# A Nanobody on a DUF2267 Domain: A Case Study in Side-Chain Recognition

The target is a DUF2267 domain-containing protein from Streptomyces, and the binder is a nanobody; residues are numbered sequentially along each chain shown.

Target sequence: MGEQMTPGKATQRVPRPSYGQLLEKIRYDGVYPTRRRAEEALLAVLPVLAPQLTDQGRALLADRLPDEVSALLTAEASSPSRLLTNRDFVEHVAARTGTDYAVANWDTEAVLSNLASLAGPALLPRLLAQLPAGYAALFGHAPHARAA

Starting nanobody: EVQLLESGGGLVQAGDSLRLSCAASGRISSLDIFGWFRQAPGKEREFVAAIIWETAYTYYADSVKGRFTISRDNAKNTVYLQMNSLKPEDTAIYYCAALSELSILLVTEPDEYDYWGQGTQVTVSS

Structure prediction before any mutation:
């Protein structure tokens, strides 16, 4: 969403979207019929993402998110055991939801592209630098933007 | 196969504190959200508080924010409601409920909860 940057200010925080605003954006980008379905995608993807980030990465990203999402992201913060490839990431989402790879990939892109937008151009490259190279594709585009 | 058993209700004076417990039997990992609801005489059942089991993130009705605290104990499969600064309008039957689906959108909706306890009476005299 829009960033509120005023030239000349020493510090400026971009307002966080509400949970409802975030869900509506995910709903639109993922072409979901309801906010509930967008929520299912969000809540399937977040627990897979949280362990992949460092403590600092989670905290910085959490600061850009609605309180409800921030709490879920940081509460899922366990010691990272091992980093997943981008394909393994999607397979973990599929396992959590009982769906096939194509559906899980769609959900992953709808959610992660929205998190990328909220992270913005200053933070996103720092997060991606901590992750295996294939993650850039998962964050790069909403699934609808690829147009079938 | 899930049972919820509330305890800790009673008669107290305005300003007092009371702690409710909700012991869950069965697979706790199949339950994602626990909630407390209450029903005063002549009123519909209303949301009080909820907790996401895995993360301990909490939600409160505006009428109880700052006075009530929901918490959980993983080892005992138990959810608590600490009620401080009780008022006569807090008088109600308090119900524990559990939802086997992770959803923030549904957390305040009594019709969406899968399992319910029998309730425990809390009466606050002035």
């Amino acid at each position: 969403m829009g960033e509120q940057m005023t030239p000349g200010k020493a510090t400026q925080r971009v307002p966080r979207p509400s949970y409802g605003q975030l869900l509506e954006k995910i709903r639109y980008d993922g072409v979901y019929p309801t906010r509930r379905r967008a929520e299912e995608a969000l809540l399937a993807v977040l627990p897979v993402l949280a362990p992949q980030l460092t403590d600092q990465g989670r905290a910085l990203l959490a600061d850009r998110l609605p309180d409800e999402v921030s709490a879920l992201l940081t509460a899922e913060a366990s010691s990272p055991s091992r980093l997943l490839t981008n394909r393994d990431f999607v397979e973990h989402v599929a396992a959590r939801t009982g769906t096939d790879y194509a559906v899980a990939n769609w959900d992953t892109e709808a959610v992660l592209s929205n998190l990328a937008s909220l992270a913005g151009p200053a933070l996103l490259p720092r997060l991606l630098a901590q992750l295996p190279a294939g993650y850039a594709a998962l964050f790069g585009h909403a699934p609808h933007a690829r147009a079938a | 196969e899930v049972q919820l058993l509330e305890s800790g209700g009673g008669l107290v004076q305005a300003g007092d504190s009371l702690r409710l417990s909700c012991a869950a039997s069965g697979r706790i990992s199949s339950l994602d959200i626990f909630g407390w609801f209450r029903q005063a005489p002549g009123k519909e059942r209303e949301f009080v508080a909820a907790i996401i089991w895995e993360t301990a993130y909490t939600y409160y009705a505006d009428s109880v924010k700052g006075r009530f605290t929901i918490s959980r104990d993983n080892a005992k499969n138990t959810v608590y409601l600490q009620m401080n600064s009780l008022k006569p309008e807090d008088t109600a039957i308090y119900y524990c409920a559990a939802l086997s689906e992770l959803s923030i959108l549904l957390v305040t909706e009594p019709d969406e909860y899968d399992y319910w306890g029998q309730g425990t009476q809390v009466t606050v005299s002035s």

The structures here are computed, and each effect on binding is a computational call drawn from how a structure prediction model scored the interface, not a measurement.

## The end of CDR3 and the middle of CDR2

Step 1 makes one change, Val107Leu, near the end of the binder's CDR3. Predicted affinity rises, and Leu107 is carried forward. Neither the old side chain nor the new one has a steady contact with the target, so the contacts do not explain the gain. An indirect effect on the shape of the loop is possible, but nothing here shows it.

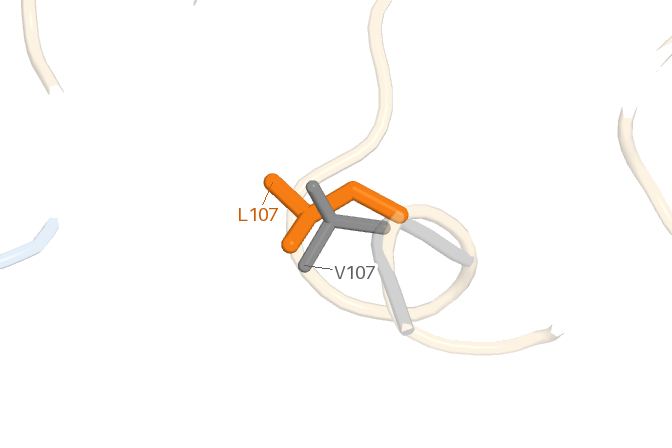
Close-up of Val107Leu in the binder, with the old side chain gray and the new one orange; no target residue is close enough to be drawn. Only one of the repeated predictions is pictured each time, with dashes for its possible hydrogen bonds; some don't hold up in repeat predictions, and the text doesn't count them.

Step 2 turns to CDR2 with Tyr57Arg. The variant is a far poorer predicted binder than the incumbent, which keeps Tyr57. In the incumbent, the Tyr57 side chain hydrogen-bonds to the backbone of the target's Asp67 and rests against the target's Ala71. Arg57 keeps only the Ala71 contact, and the neighboring binder residue Thr55 loses its contact with the target's Leu72. The missing hydrogen bond probably contributes to the fall. Arginine's positive charge could in principle suit the acidic Asp67 and Glu68 of the target, but this model shows no contact with either.

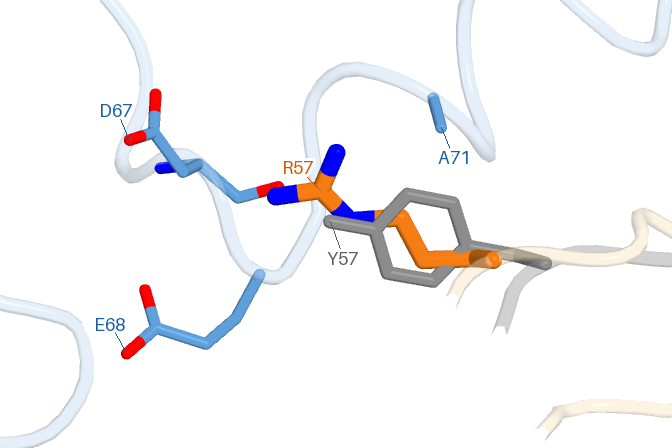
Close-up of Tyr57Arg in the binder, with the target's Asp67, Glu68 and Ala71.

Step 3 returns to CDR3 with Ser103Asp. Predicted affinity falls sharply, and Ser103 stays. In the incumbent, this small side chain hydrogen-bonds to the target's Glu39. With Asp103 the model no longer places the binder with confidence, so there are no new contacts to interpret. A likely reason is charge: aspartate brings a negative group to a spot where serine meets an acidic residue.

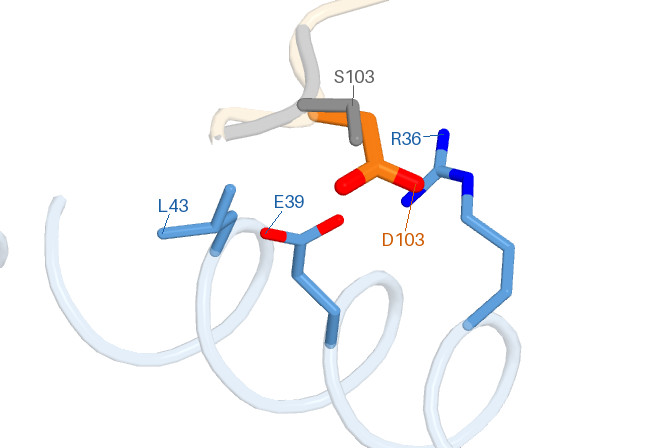
Close-up of Ser103Asp in the binder, the variant laid onto the earlier design's pose, with the target's Arg36, Glu39 and Leu43.

Step 4 tries Tyr57Trp, again in CDR2. This too is a far poorer predicted binder, and the incumbent is unchanged. Tyr57 holds the backbone of the target's Asp67 and touches Ala71, while the tryptophan variant has no reliable modelled pose. Tryptophan is aromatic like tyrosine but bulkier, and that extra size may be what the site does not accommodate.

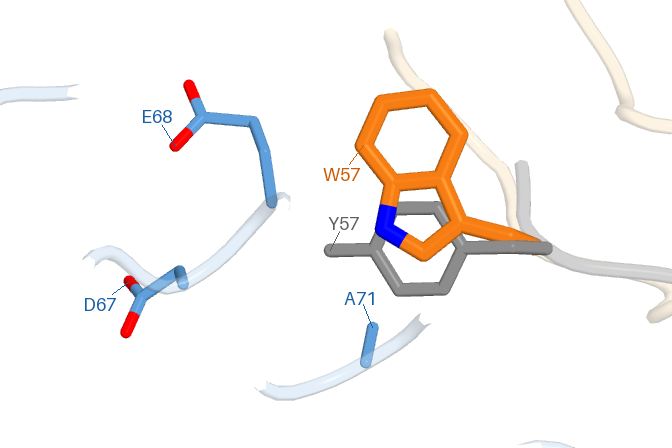
Close-up of Tyr57Trp in the binder, with the target's Asp67, Glu68 and Ala71.

## CDR2 and the CDR3 tip

Step 5 combines Glu54Leu and Tyr57Arg in CDR2 with Leu105Ile in CDR3. The trio is a better predicted binder than the incumbent, and all three changes are carried forward. Glu54 had no steady contact; Leu54 lies against the target's Ala75 and Glu76. Arg57 now reaches the target's Asp67 and Glu68 as well as Ala71, a setting in which its positive charge plausibly helps. Ile105 keeps its backbone hydrogen bond to the target's Glu39 and its contacts with Tyr19, Arg35, Arg36 and Glu39, but gives up Leu23. Elsewhere, the binder's Leu102 and Ser103 gain hydrogen bonds to the target's Arg36, while Thr55 loses Ala75 and Tyr59 loses a hydrogen bond to the backbone of Glu68. Arg57 fared badly alone, so its value seems to depend on its companions; which of them matters is not resolved.

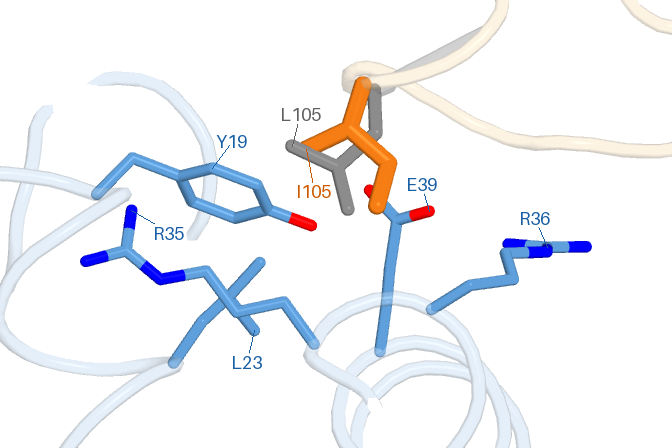
Close-up of Leu105Ile in the binder, with the target's Tyr19, Leu23, Arg35, Arg36 and Glu39.

Step 6 rewrites much of the CDR3 tip: Leu102Met, Ser103Phe, Ile104Phe and Leu106Gly. Predicted affinity drops steeply, and none of the four is kept. In the incumbent, Leu102 sits on the target's Leu43 and Leu72, Ser103 hydrogen-bonds to Arg36 and Glu39, Ile104 lies against Tyr19 and Glu68, and Leu106 covers Arg36. The variant yields no dependable pose. Two bulky phenylalanines and a glycine with no side chain to offer could each disturb such a surface, but the step cannot separate them.

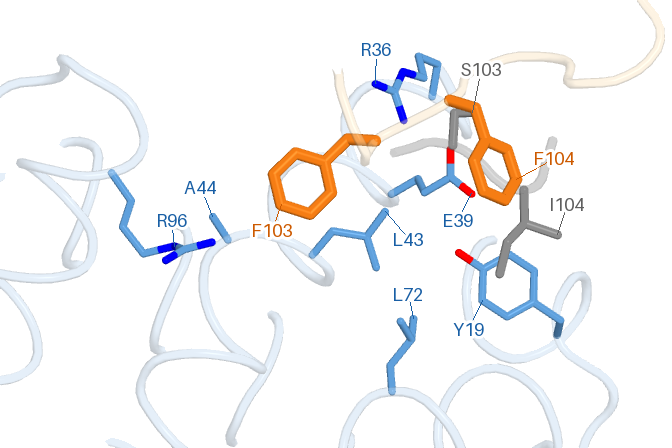
Close-up of Ser103Phe and Ile104Phe in the binder, the variant laid onto the earlier design's pose, with the target's Tyr19, Arg36, Glu39, Leu43, Ala44, Leu72 and Arg96.

Step 7 changes three CDR3 residues: Glu101Asp, Ile104Met and Ile105Tyr. The result is a far poorer predicted binder, so the incumbent stands. There, Glu101 forms a salt bridge with the target's Arg36 while lying near the like-charged Glu40, and Ile104 and Ile105 both make backbone hydrogen bonds to Glu39. The model does not settle on a pose for the variant. Tyrosine is much larger than the isoleucine it replaces among several target side chains, which may matter, though the other two changes share the blame.

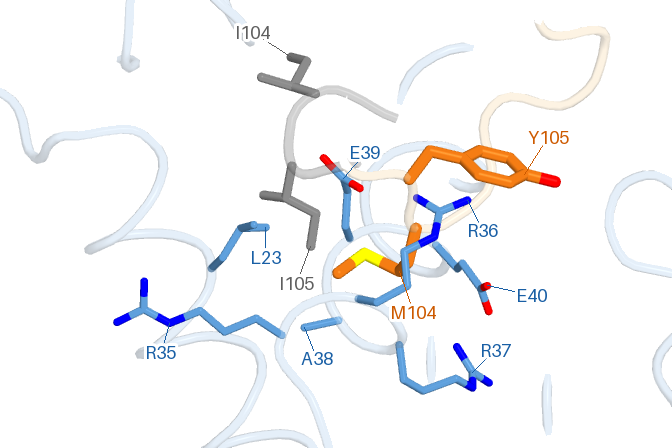
Close-up of Ile105Tyr and Ile104Met in the binder, the variant laid onto the earlier design's pose, with the target's Leu23, Arg35, Arg36, Arg37, Ala38, Glu39 and Glu40.

## Residue 55 and the positions around the contact surface

Step 8 is a single CDR2 change, Thr55Val. Predicted affinity falls by a wide margin, and Thr55 remains. The new side chain still touches the target, trading Ala71 for Ala75 and keeping Leu72. The losses are next door: Leu54 lets go of Ala75 and Glu76, and Arg57 lets go of Asp67. Tyr59 regains its hydrogen bond to the backbone of Glu68, and Ile105 gains Leu23. The likeliest cost is therefore the disturbed neighbors rather than valine's own fit.

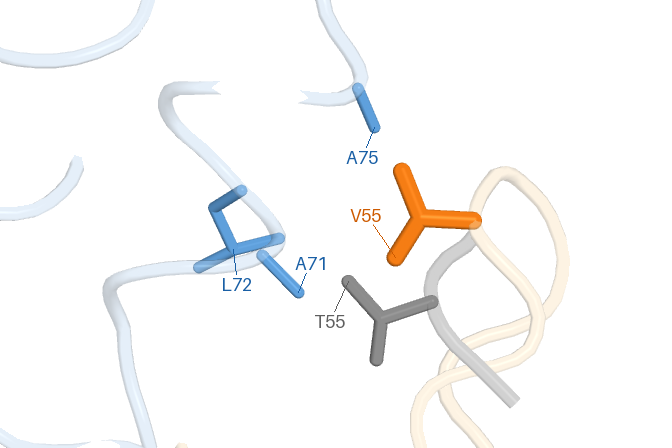
Close-up of Thr55Val in the binder, with the target's Ala71, Leu72 and Ala75.

Step 9 makes four changes away from the target: Ile28Thr and Asp32Gln in CDR1, and Leu99Ser and Thr108Asp in CDR3. Together they give a better predicted binder, and all four join the incumbent. None of these positions has a steady target contact before or after. Nearby, Ser103 now rests on the target's Arg36 and Ile105 reaches Leu23, whereas Glu101 loses its salt bridge with Arg36 and its proximity to Glu40. The contacts give no clear reason for the gain, and no single change can claim it.

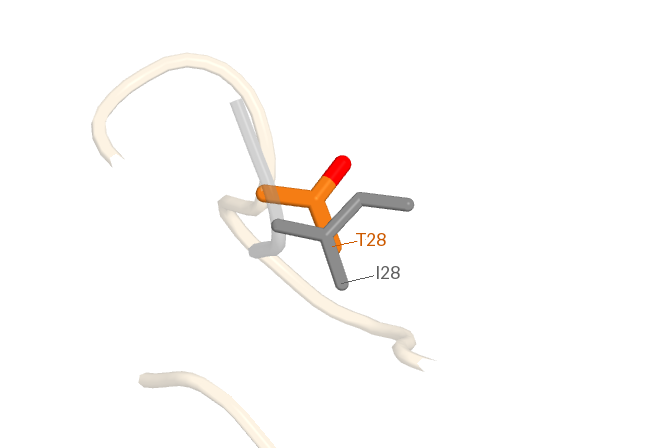
Close-up of Ile28Thr in the binder; no target residue is close enough to be drawn.

Step 10 brings back Thr55Val, now with Glu101Val and Pro110Glu in CDR3. Predicted affinity is essentially level with the incumbent's, which is retained. Val55 keeps the same target neighbors as Thr55, Ala71 and Leu72. Val101 only grazes Arg36, and Glu110, like Pro110, touches nothing. Leu102 gains Leu72 while Arg57 loses Ala71. In this setting Leu54 keeps its contacts, which may be why valine at 55 looks less harmful than it did alone.

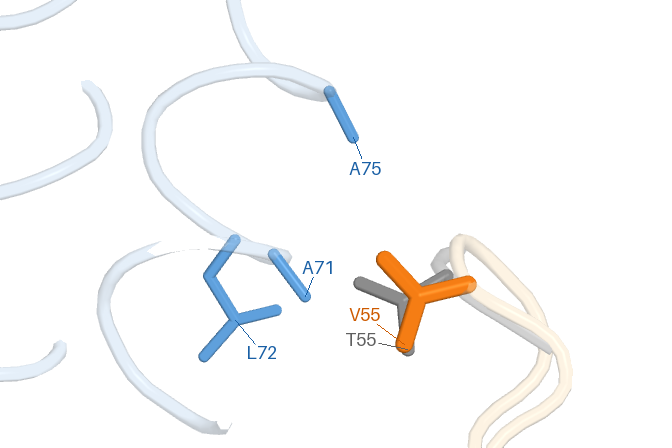
Close-up of Thr55Val in the binder, with the target's Ala71, Leu72 and Ala75.

## The CDR3 run from 102 to 105

Step 11 makes three conservative changes: Ser103Asn, Ile104Leu and Ile105Leu. Even so, the variant is a far poorer predicted binder, and the incumbent holds. Its Ser103 hydrogen-bonds to the target's Glu39, Ile104 covers Tyr19 and Glu68, and Ile105 sits among Tyr19, Leu23, Arg35, Arg36 and Glu39. None of this can be traced in the variant, whose pose is uncertain. Leucine is as greasy as isoleucine but differently branched, so shape may count here as well as polarity.

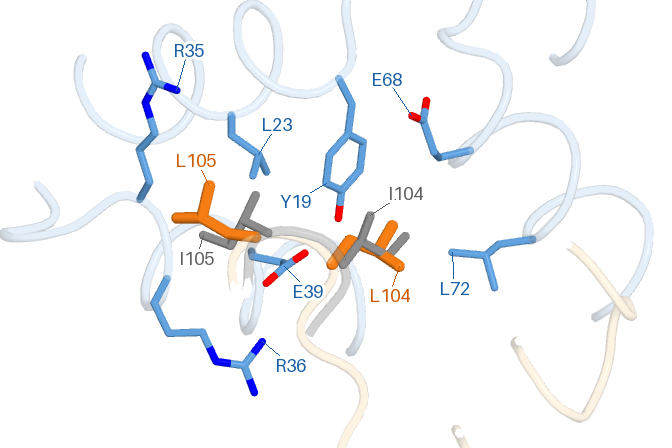
Close-up of Ile105Leu and Ile104Leu in the binder, the variant laid onto the earlier design's pose, with the target's Tyr19, Leu23, Arg35, Arg36, Glu39, Glu68 and Leu72.

Step 12 alters the whole run: Leu102Glu, Ser103Arg, Ile104Phe and Ile105Gln. Predicted affinity falls heavily, and the incumbent is untouched. Leu102 had met the target's Leu43 and made a backbone hydrogen bond to Arg36; the variant offers no trustworthy pose to compare. Placing a charged side chain against Leu43, and a polar one where Ile105 was, plausibly weakens nonpolar packing, but the four effects cannot be told apart.

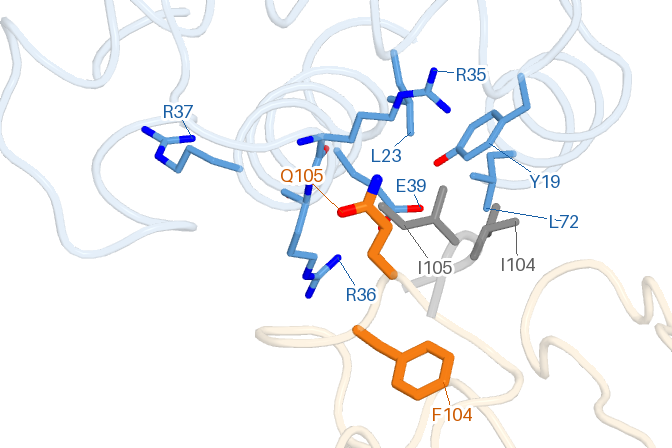
Close-up of Ile105Gln and Ile104Phe in the binder, the variant laid onto the earlier design's pose, with the target's Tyr19, Leu23, Arg35, Arg36, Arg37, Glu39 and Leu72.

## CDR2 and CDR3 changed together

Step 13 pairs Arg57Ser in CDR2 with Leu102Phe and Ile104Val in CDR3. It is a much poorer predicted binder, so all three original residues stay. Arg57 had spanned the target's Asp67, Glu68 and Ala71; serine is short and uncharged and cannot replace that. This may be part of the loss, alongside the two CDR3 changes, but the variant's pose is too uncertain to check.

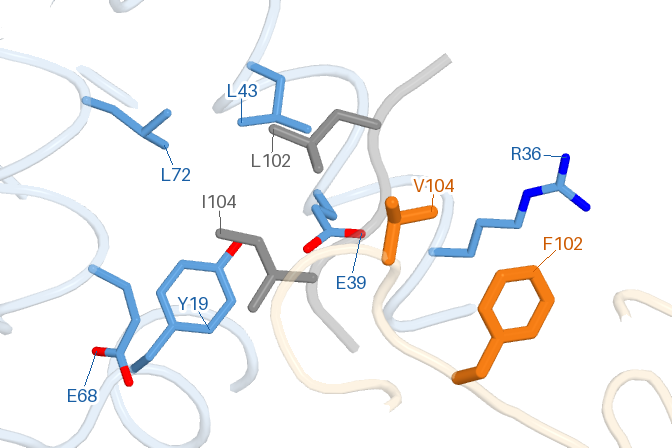
Close-up of Ile104Val and Leu102Phe in the binder, with the target's Tyr19, Glu39, Arg36, Leu43, Glu68 and Leu72.

Step 14 applies Arg57Tyr, Ile105Leu and Asp108Pro. Predicted affinity falls, though less drastically than in many other steps, and the incumbent remains. Tyr57 still meets the target's Asp67 and Glu68 but not Ala71. Leu105 keeps its backbone hydrogen bond to Glu39 and its contacts with Leu23, Arg35 and Arg36, yet no longer packs against Tyr19 or Glu39. Residue 108 touches nothing either way. Tyr59 gains Glu68, and Ser103 loses its packing on Arg36. The thinner contacts around 57 and 105 fit the fall, without dividing it between them.

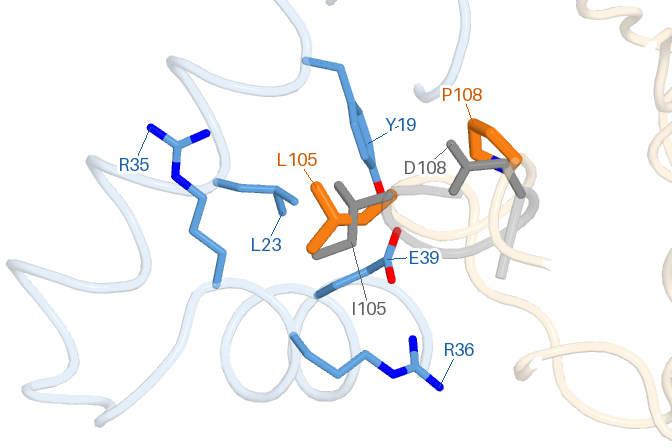
Close-up of Ile105Leu and Asp108Pro in the binder, with the target's Tyr19, Leu23, Arg35, Arg36 and Glu39.

Step 15 joins Leu54Val in CDR2 to Ser103Ala, Ile104Lys and Ile105Lys in CDR3. The outcome is a far poorer predicted binder, and nothing is carried forward. The incumbent's Ile105 lies beside the target's Arg35 and Arg36, so a lysine there would bring like charge to like, a probable contributor. Ala103 also cannot make serine's side-chain hydrogen bond to Glu39. The model gives no firm pose for the variant.

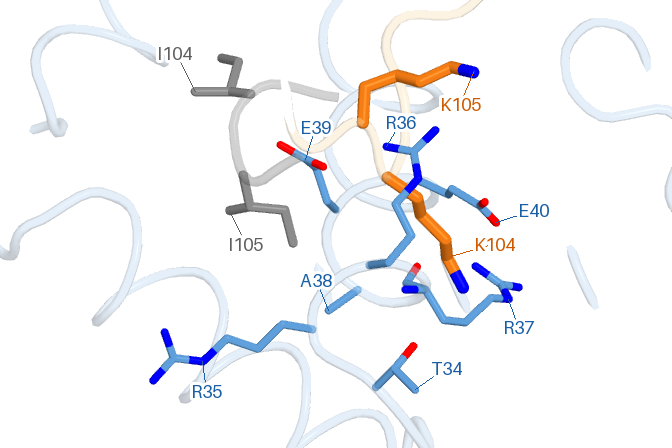
Close-up of Ile105Lys and Ile104Lys in the binder, the variant laid onto the earlier design's pose, with the target's Thr34, Arg35, Arg36, Arg37, Ala38, Glu39 and Glu40.

Step 16 tests Leu54Phe and Tyr59Trp in CDR2 with Glu101Lys and Ile104Val in CDR3. Predicted affinity again falls far below the incumbent's, which stays in place. Leu54 had covered the target's Ala75 and Glu76, Tyr59 only brushed Glu68, and Glu101 had no steady contact. The variant's contacts cannot be read with confidence. Larger aromatic groups in CDR2 and a slightly shorter side chain at 104 may both fit less well, but the cause stays open.

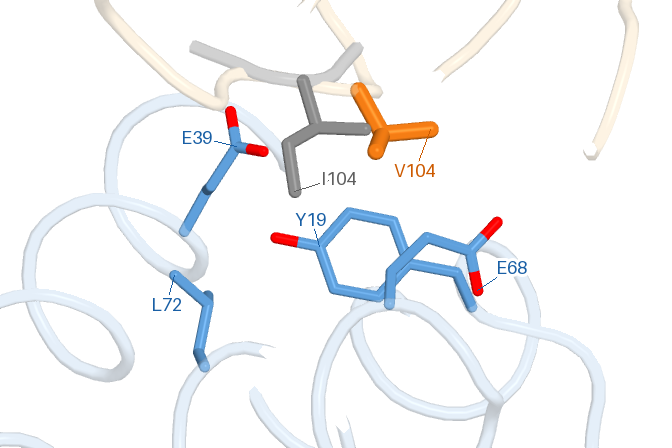
Close-up of Ile104Val in the binder, with the target's Tyr19, Glu39, Glu68 and Leu72.

## The resulting design

The best design is the incumbent from step 9, predicted to bind far better than the starting nanobody. It carries Ile28Thr, Asp32Gln, Glu54Leu, Tyr57Arg, Leu99Ser, Leu105Ile, Val107Leu and Thr108Asp.

Final nanobody: EVQLLESGGGLVQAGDSLRLSCAASGRTSSLQIFGWFRQAPGKEREFVAAIIWLTARTYYADSVKGRFTISRDNAKNTVYLQMNSLKPEDTAIYYCAASSELSIILLDEPDEYDYWGQGTQVTVSS

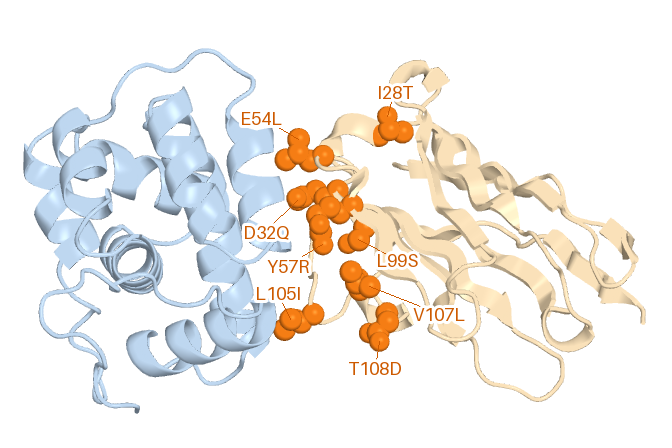
The whole final complex, with the target pale blue, the binder pale orange, and the side chains that differ from the start shown as orange spheres.

## What this target wants from a binder

The predictions favor a CDR3 tip that is nonpolar but closely shaped. Ile104 and Ile105 carry its center, each with a backbone hydrogen bond to the target's Glu39. Every replacement tried at either residue in this setting came with a poorer prediction, always among other changes, so keeping isoleucine is the cautious choice. Leu102 suits the target's Leu43, and Leu106 covers Arg36; their replacements also fared badly, but only in groups. At 103 a small hydroxyl side chain is favored beside Glu39, and the clearest warning is against aspartate, which failed on its own.

In CDR2, the predictions favor a medium-sized nonpolar side chain at 54, against Ala75 and Glu76, and a positive one at 57, near Asp67 and Glu68. Arg57 should be treated as part of a set with Leu54 and Ile105, since alone in the earlier design it did poorly. Thr55 is best left alone unless its neighbors are changed and checked too. The salt bridge from Glu101 to Arg36 appears dispensable, as the best design lacks it. Finally, residues that never touch the target, such as Leu107, can still shift the prediction, for reasons the contacts do not reveal.